Side-chain swaps in a minibinder against a Collinsella AraC/XylS-type domain

The starting design is a helical minibinder of 83 residues, which lays its first and third helices against an HTH araC/xylS-type domain-containing protein from Collinsella. All structures and changes in binding here come from computation, not measurement.

Target: MLADLCAALITHLIRSNEPDIASQESVKKDSELVGRIHEYVAQHYREGRLSALADELGYDTSYLSAYIKRETAHTFKQLVNEERMRHAIRMLRNSQEPIYKIAQNVGISNLTQFYRRFHEYAGMTPQEYRTSPLR

Starting design: NPPAAAGGFSEEQRARLFEYLRRQLREDQEEEEREELDEDEEEARRRREERAEKRTEETEELDEMIIEAIIEDMERYAAAAAQ

Here is the predicted structure of the unmutated complex.
Amino acid sequence: MLADLCAALITHLIRSNEPDIASQESVKKDSELVGRIHEYVAQHYREGRLSALADELGYDTSYLSAYIKRETAHTFKQLVNEERMRHAIRMLRNSQEPIYKIAQNVGISNLTQFYRRFHEYAGMTPQEYRTSPLR
Amino acid sequence: NPPAAAGGFSEEQRARLFEYLRRQLREDQEEEEREELDEDEEEARRRREERAEKRTEETEELDEMIIEAIIEDMERYAAAAAQ
Repeated sequence: MLADLCAALITHLIRSNEPDIASQESVKKDSELVGRIHEYVAQHYREGRLSALADELGYDTSYLSAYIKRETAHTFKQLVNEERMRHAIRMLRNSQEPIYKIAQNVGISNLTQFYRRFHEYAGMTPQEYRTSPLR
Repeated sequence: NPPAAAGGFSEEQRARLFEYLRRQLREDQEEEEREELDEDEEEARRRREERAEKRTEETEELDEMIIEAIIEDMERYAAAAAQ
């Protein structure tokens, strides 16, 4: 009963505060662009480049770089690196692949770069992560 | 049975590998600094100066830890392949 009243009130407030069409389109467009950026990173984290994404979206590369930093608080390179690390963690937990093959699989051909970035991400080495207790 | 190094590298091999990996880590850091110059050049310069000052014992300790981890992993892989 009380929860039903709250829901009806919230619905009423949403409807009476409906923004104009231009404002709604602007908010949707920004939300869609951030979503497309994350989609690109999720799909192309191995080989993706900011310039290729900018070309695909029809934006100037410098503009898109600033947009990404402003909206996500991360550079494009940082978003890609985080996606690579998430995949690396899954492979460390779900397989016995050698560490160097995992690095190659996530698109990091330089092994020293992989170890450094993984330690920055996880606070430990890949082998320590693989052998650590459940988490 | 055989007293062969169970996937371990000789002291000479480890020393050569250590110096190779140290050079790679330095080159990686220099490449990252160049990529940062794509942004505000003055801010990137300030960050570089701050890193150069912080690039002391902490950075060297981290680099050495990373190098040892890589060497240990390579030895583990070599030992597994020998069996």

Helix 1 of the binder meets target Asn110, Thr112 and Gln113 and forms salt bridges to target Lys77 and Arg117. Helix 3 covers the target surface around Tyr115 and reaches target Pro98 and Tyr100. Every swap is made in the binder, on the best design so far, called the parent sequence.

The first variant is Ile70Val + Asp73Glu. In helix 3, Ile70 rests on target Leu111, Thr112 and Tyr115, while Asp73 hydrogen-bonds to that tyrosine. Binding is tentatively predicted to fall. The complex cannot be modelled reliably, so contacts offer no explanation.

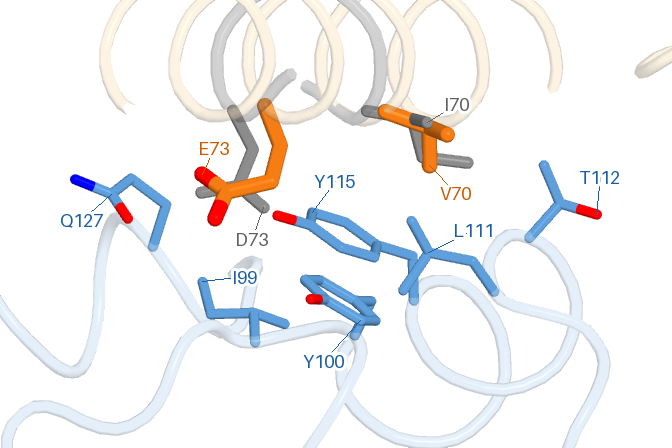
Ile70Val + Asp73Glu near target Leu111, Thr112 and Tyr115, with old side chains gray, new ones orange and target residues blue. Here and below, any dashes link polar atoms that lie close in one sampled model; the description keeps to bonds found in a majority of the models.

Met65Gln + Asp73Val replaces a methionine lying against target His119 and the aspartate bonded to target Tyr115. In silico, this looks like a downgrade. The binder's placement is again uncertain, though valine's side chain could not supply the hydrogen bond.

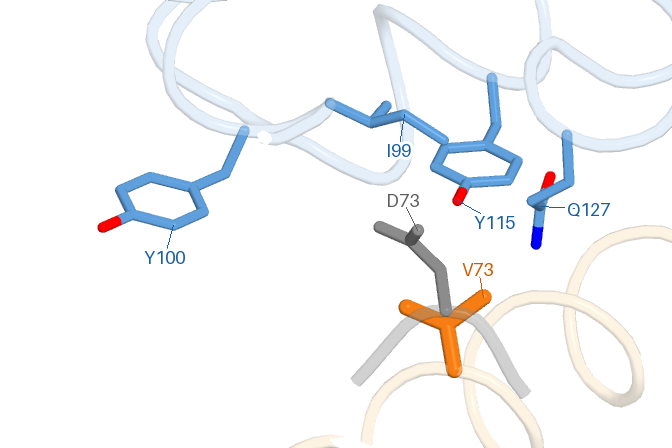
Asp73Val near target Ile99, Tyr100, Tyr115 and Gln127.

In Leu21Ala + Tyr77Met, the original leucine touches target Thr112, and the tyrosine meets target Pro98 and Tyr100, hydrogen-bonding to the latter. The variant is predicted to bind less well than the parent sequence. No dependable arrangement emerges, so lost packing is only a possible cause.

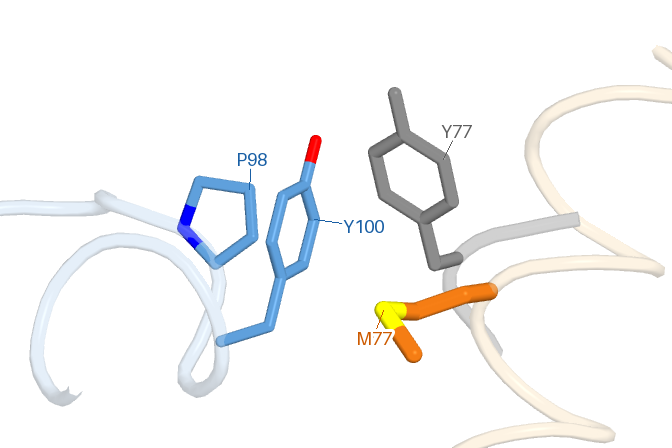
Tyr77Met beside target Pro98 and Tyr100.

Glu35Asp + Met65Leu alters helix 1's salt bridge to target Lys77 and helix 3's contact with target His119. The binder is expected to bind more tightly, and both swaps are carried forward. Asp35 keeps the bridge, while Leu65 only grazes target His119 and Thr125. These contacts do not explain the gain.

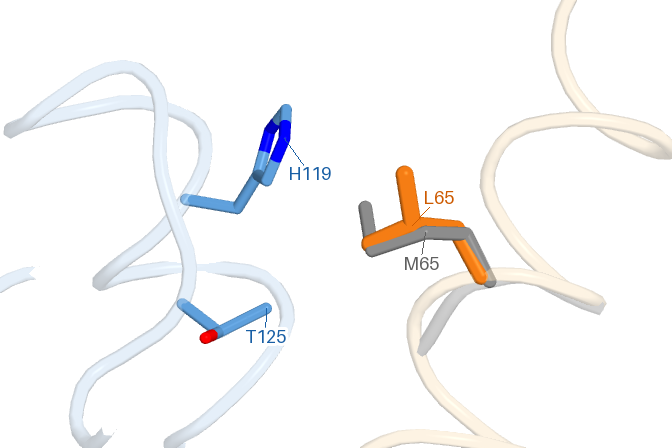
Met65Leu beside target His119 and Thr125.

Leu65Met + Ile66Val restores the methionine at that light contact and shortens an isoleucine lying on target Tyr115 and Arg116. Predicted affinity is compromised, and the parent sequence stays. Met65 regains target His119, but Val66 no longer reaches the arginine. Either swap could be responsible.

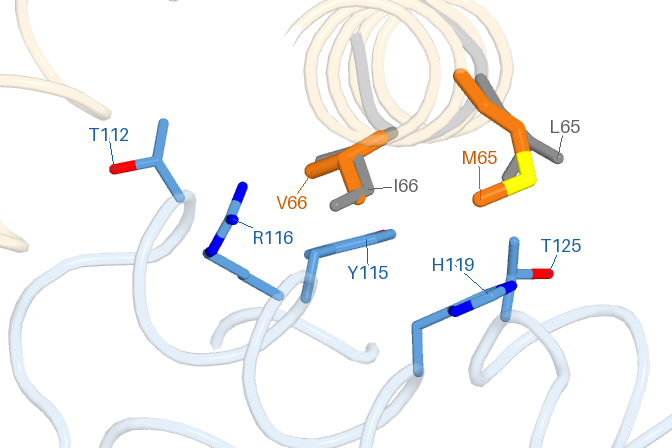
Leu65Met + Ile66Val near target Tyr115, Arg116 and His119.

Glu41Pro + Ile70Val pairs a helix 2 position lacking a steady target partner with the isoleucine now on target Thr112 and Tyr115. Computed affinity increases, and both swaps join the parent sequence. Pro41 stays clear of the target. Val70 adds target Leu111, and binder Leu25, Ile66 and Asp73 gain packing. The smaller side chain may let the helices settle closer, although the proline could also contribute.

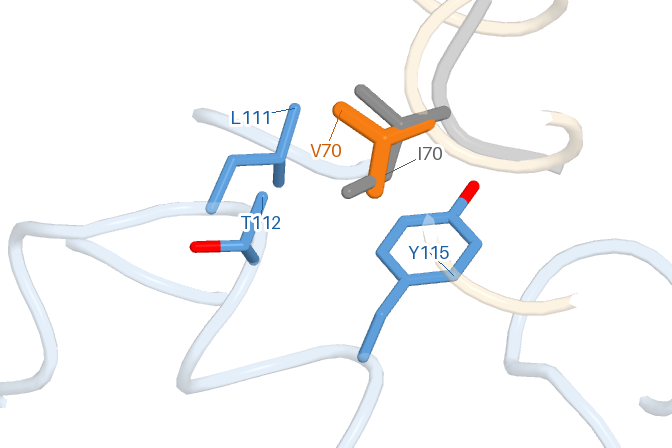
Ile70Val against target Leu111, Thr112 and Tyr115.

Next is Glu32Asp + Glu39Gly, both in helix 1. Glu32 now pairs with target Arg116. Glu39 lies against target Leu50, Phe76 and Lys77, bonding to the Phe76 backbone and, through its own backbone, to target Ser65. Predicted binding is reduced. Asp32 bridges target Arg116 and Arg117, but Gly39 loses its hold, the likelier cost.

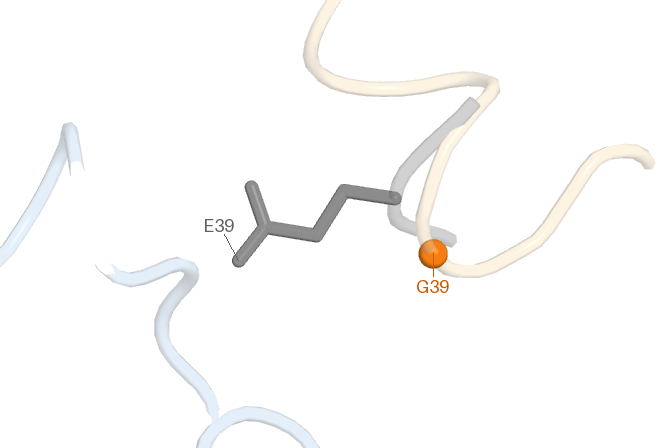
Glu39Gly, with the old binder laid onto the new pose and no target residue near enough to draw.

Glu39Leu + Leu62Glu changes the same glutamate and a helix 3 leucine resting on target His119. The calculation suggests a downgrade. Neither new residue keeps a steady contact. Leucine cannot hydrogen-bond through its side chain, and glutamate may be too polar to replace the packing at 62.

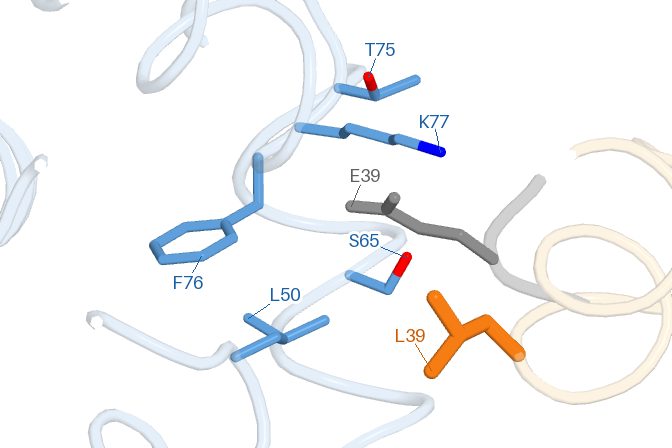
Glu39Leu with target Leu50, Ser65, Phe76 and Lys77.

Glu43Tyr + Asp73Glu involves a helix 2 salt bridge to target Lys69 and the aspartate touching target Ile99 and Tyr115. Predicted binding is on par with the parent sequence, which is retained. Tyr43 bonds to target Gln78, and Glu73 to the backbone of target Ile99, so new hydrogen bonds may offset the lost interactions.

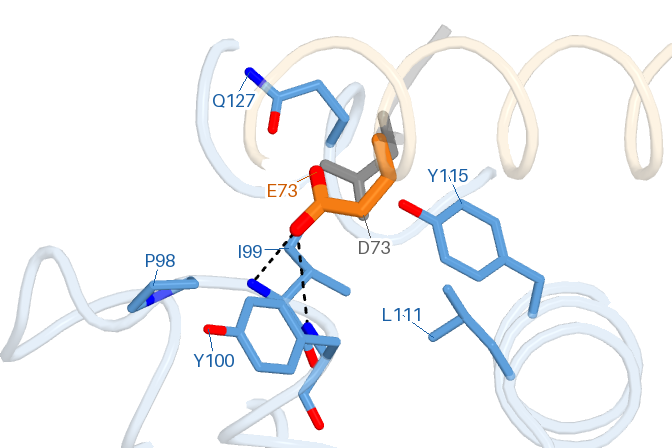
Asp73Glu near target Ile99, Tyr100 and Tyr115.

Val70Gly + Tyr77Phe removes the side chain on target Leu111, Thr112 and Tyr115, along with the hydroxyl of the tyrosine bonded to target Tyr100. The binder is expected to bind far less tightly. Gly70 scarcely reaches the target, and Phe77 keeps its packing without the hydrogen bond. Glycine probably leaves a gap and may also loosen helix 3.

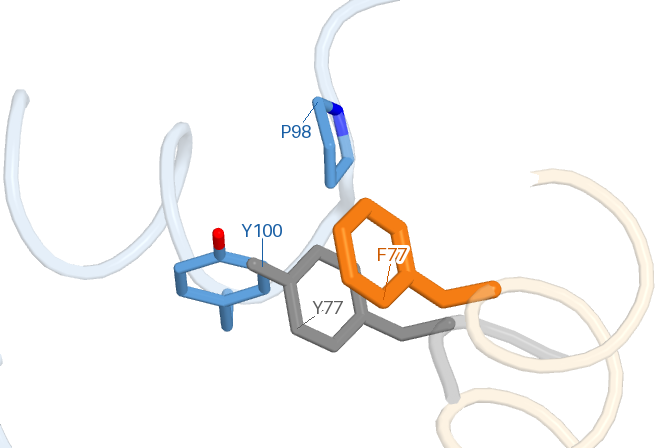
Tyr77Phe beside target Pro98 and Tyr100.

In Asp28Leu + Glu32Trp, the aspartate bonds to target Asn110 and touches Gln113, while the glutamate pairs with target Arg116. Modelled affinity is essentially unaltered, and neither swap is kept. Leu28 lies on target Asn110 and Gln113, and Trp32 on target Lys77, Asn81 and Arg117. Packing appears to substitute for polar bonding here.

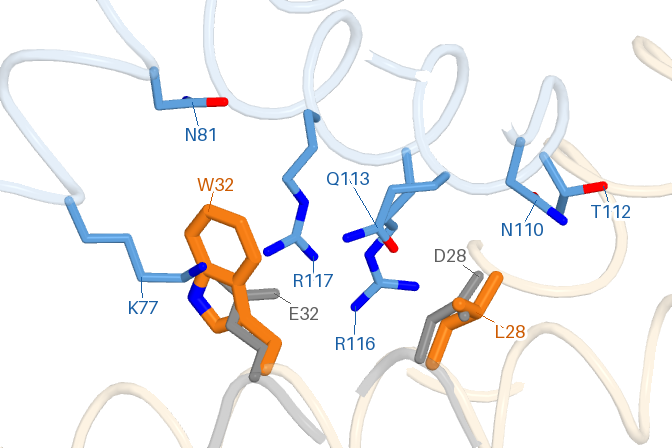
Asp28Leu + Glu32Trp near target Lys77, Asn110, Gln113 and Arg117.

Glu39Pro + Leu65Val changes the glutamate bonded to the target Phe76 backbone and a leucine brushing target Thr125. Computed affinity decreases. Both positions lose steady contact. Like glycine and leucine, proline lacks the carboxylate that seems to anchor position 39.

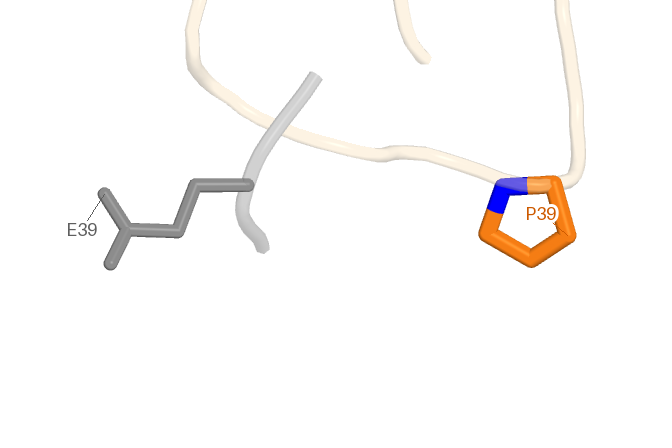
Glu39Pro, with the old binder overlaid on the new pose and no target residue close enough to show.

Gln29Leu + Ala69Gln replaces a helix 1 glutamine skimming target Arg116 and a helix 3 alanine on target Tyr115. Predicted binding improves, and this variant becomes the parent sequence. Leu29 has no steady partner. Gln69 spans target Tyr115, Thr125 and Gln127, bonding to the threonine and, through its backbone, to the glutamine. Binder Asp73 also gains a bond to target Gln127. This polar network is the likely benefit, though the swaps are not tested separately.

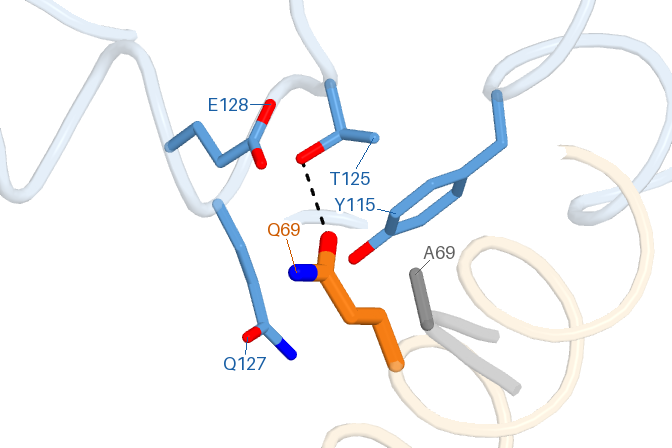
Ala69Gln with target Tyr115, Thr125 and Gln127.

Gln24Glu + Leu37Met, in helix 1, alters a glutamine bonded to target Asn110 and a leucine without steady contact. In silico, it looks like a step down. Glu24 bonds to both target Asn110 and Thr112, Met37 remains unengaged, and binder Glu43 loses a bond to target Gln78. The local contacts do not account for the decline.

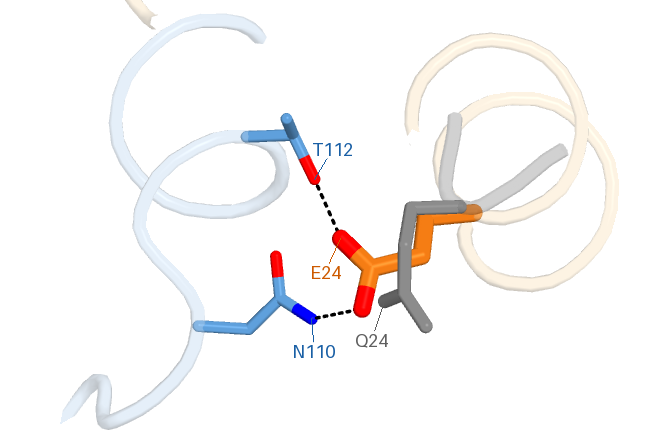
Gln24Glu beside target Asn110 and Thr112.

Arg46Trp + Arg47Asn replaces neighboring helix 2 arginines, of which only Arg47 engages the target, through a salt bridge to Glu120. The variant is predicted to be far inferior to the parent sequence. Neither replacement holds the target, and binder Glu39 loses contact with target Thr75 and the Phe76 backbone. Losing the bridge may unseat this region.

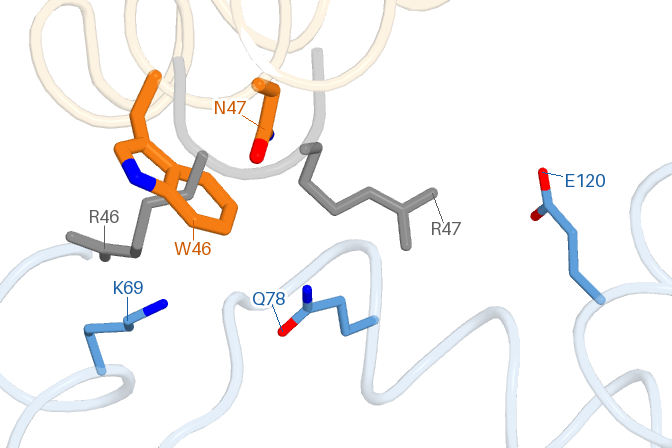
Arg46Trp + Arg47Asn with target Lys69, Gln78 and Glu120.

Asp35Trp + Asp73Asn removes the charges that pair with target Lys77 and bond to target Tyr115 and Gln127. Much weaker binding is expected. Trp35 merely leans on the lysine, Asn73 shifts to target Leu111, and binder Glu39 and Glu43 lose hydrogen bonds. Packing apparently cannot replace these acidic interactions.

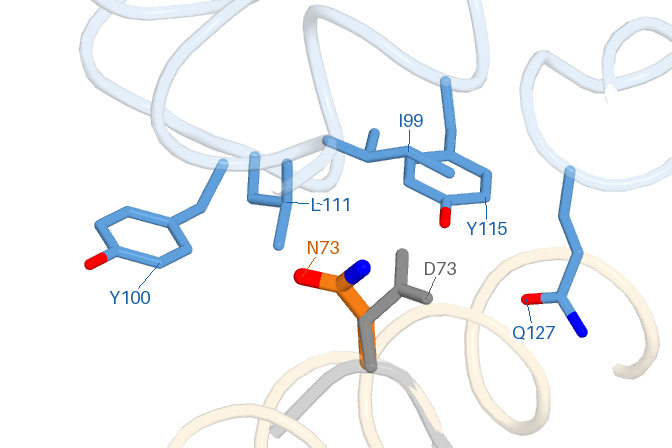
Asp73Asn near target Leu111, Tyr115 and Gln127.

Gln24Val + Asp63Ile changes the glutamine bonded to target Asn110 and a helix 3 aspartate now without a steady partner. Predicted affinity is severely compromised. Val24 only brushes target Asn110 and Thr112, Ile63 stays unengaged, and binder Leu25 and Asp28 lose target Thr112. Helix 1 may have slipped, possibly because valine's branching suits a helix poorly.

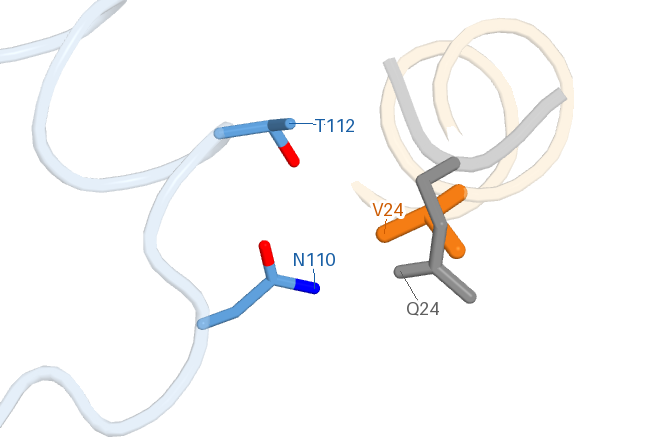
Gln24Val beside target Asn110 and Thr112.

The best design carries Gln29Leu + Glu35Asp + Glu41Pro + Met65Leu + Ala69Gln + Ile70Val. It is predicted to bind far better than the starting design, with a confidently modelled interface.

Final design: NPPAAAGGFSEEQRARLFEYLRRQLREDLEEEERDELDEDPEEARRRREERAEKRTEETEELDELIIEQVIEDMERYAAAAAQ

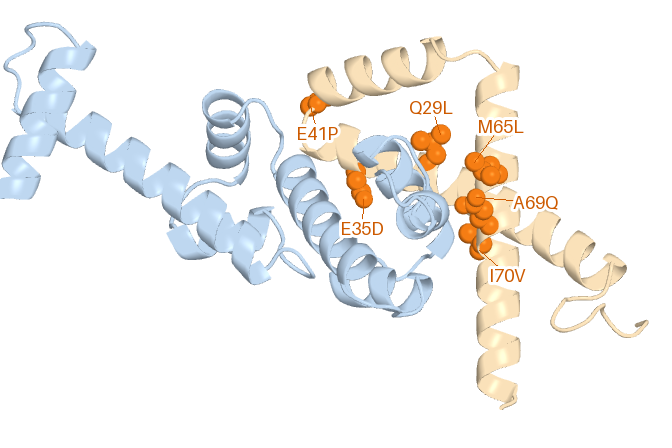
The final complex, with the target pale blue, the binder pale orange and side chains that differ from the start as orange spheres.

The predictions favor a nonpolar center on target Leu111, Thr112, Tyr115 and Arg116, covered by binder Leu21, Leu25, Ile66 and Val70, with Leu62 on target His119. Beside it, they favor binder Gln69 and an acid at 73 for the target's Tyr115, Thr125 and Gln127, and binder Tyr77 for target Pro98 and Tyr100. At the edges, they favor binder Gln24 near target Asn110, Asp35 and Glu39 near target Phe76 and Lys77, and Arg47 opposite target Glu120. Binder positions 28, 32 and 43 appear more tolerant.

The changes to avoid are glycine at binder position 70, a nonpolar residue at 24, and loss of charge at 35, 39, 47 or 73. Because every variant pairs swaps, each of these preferences remains an inference.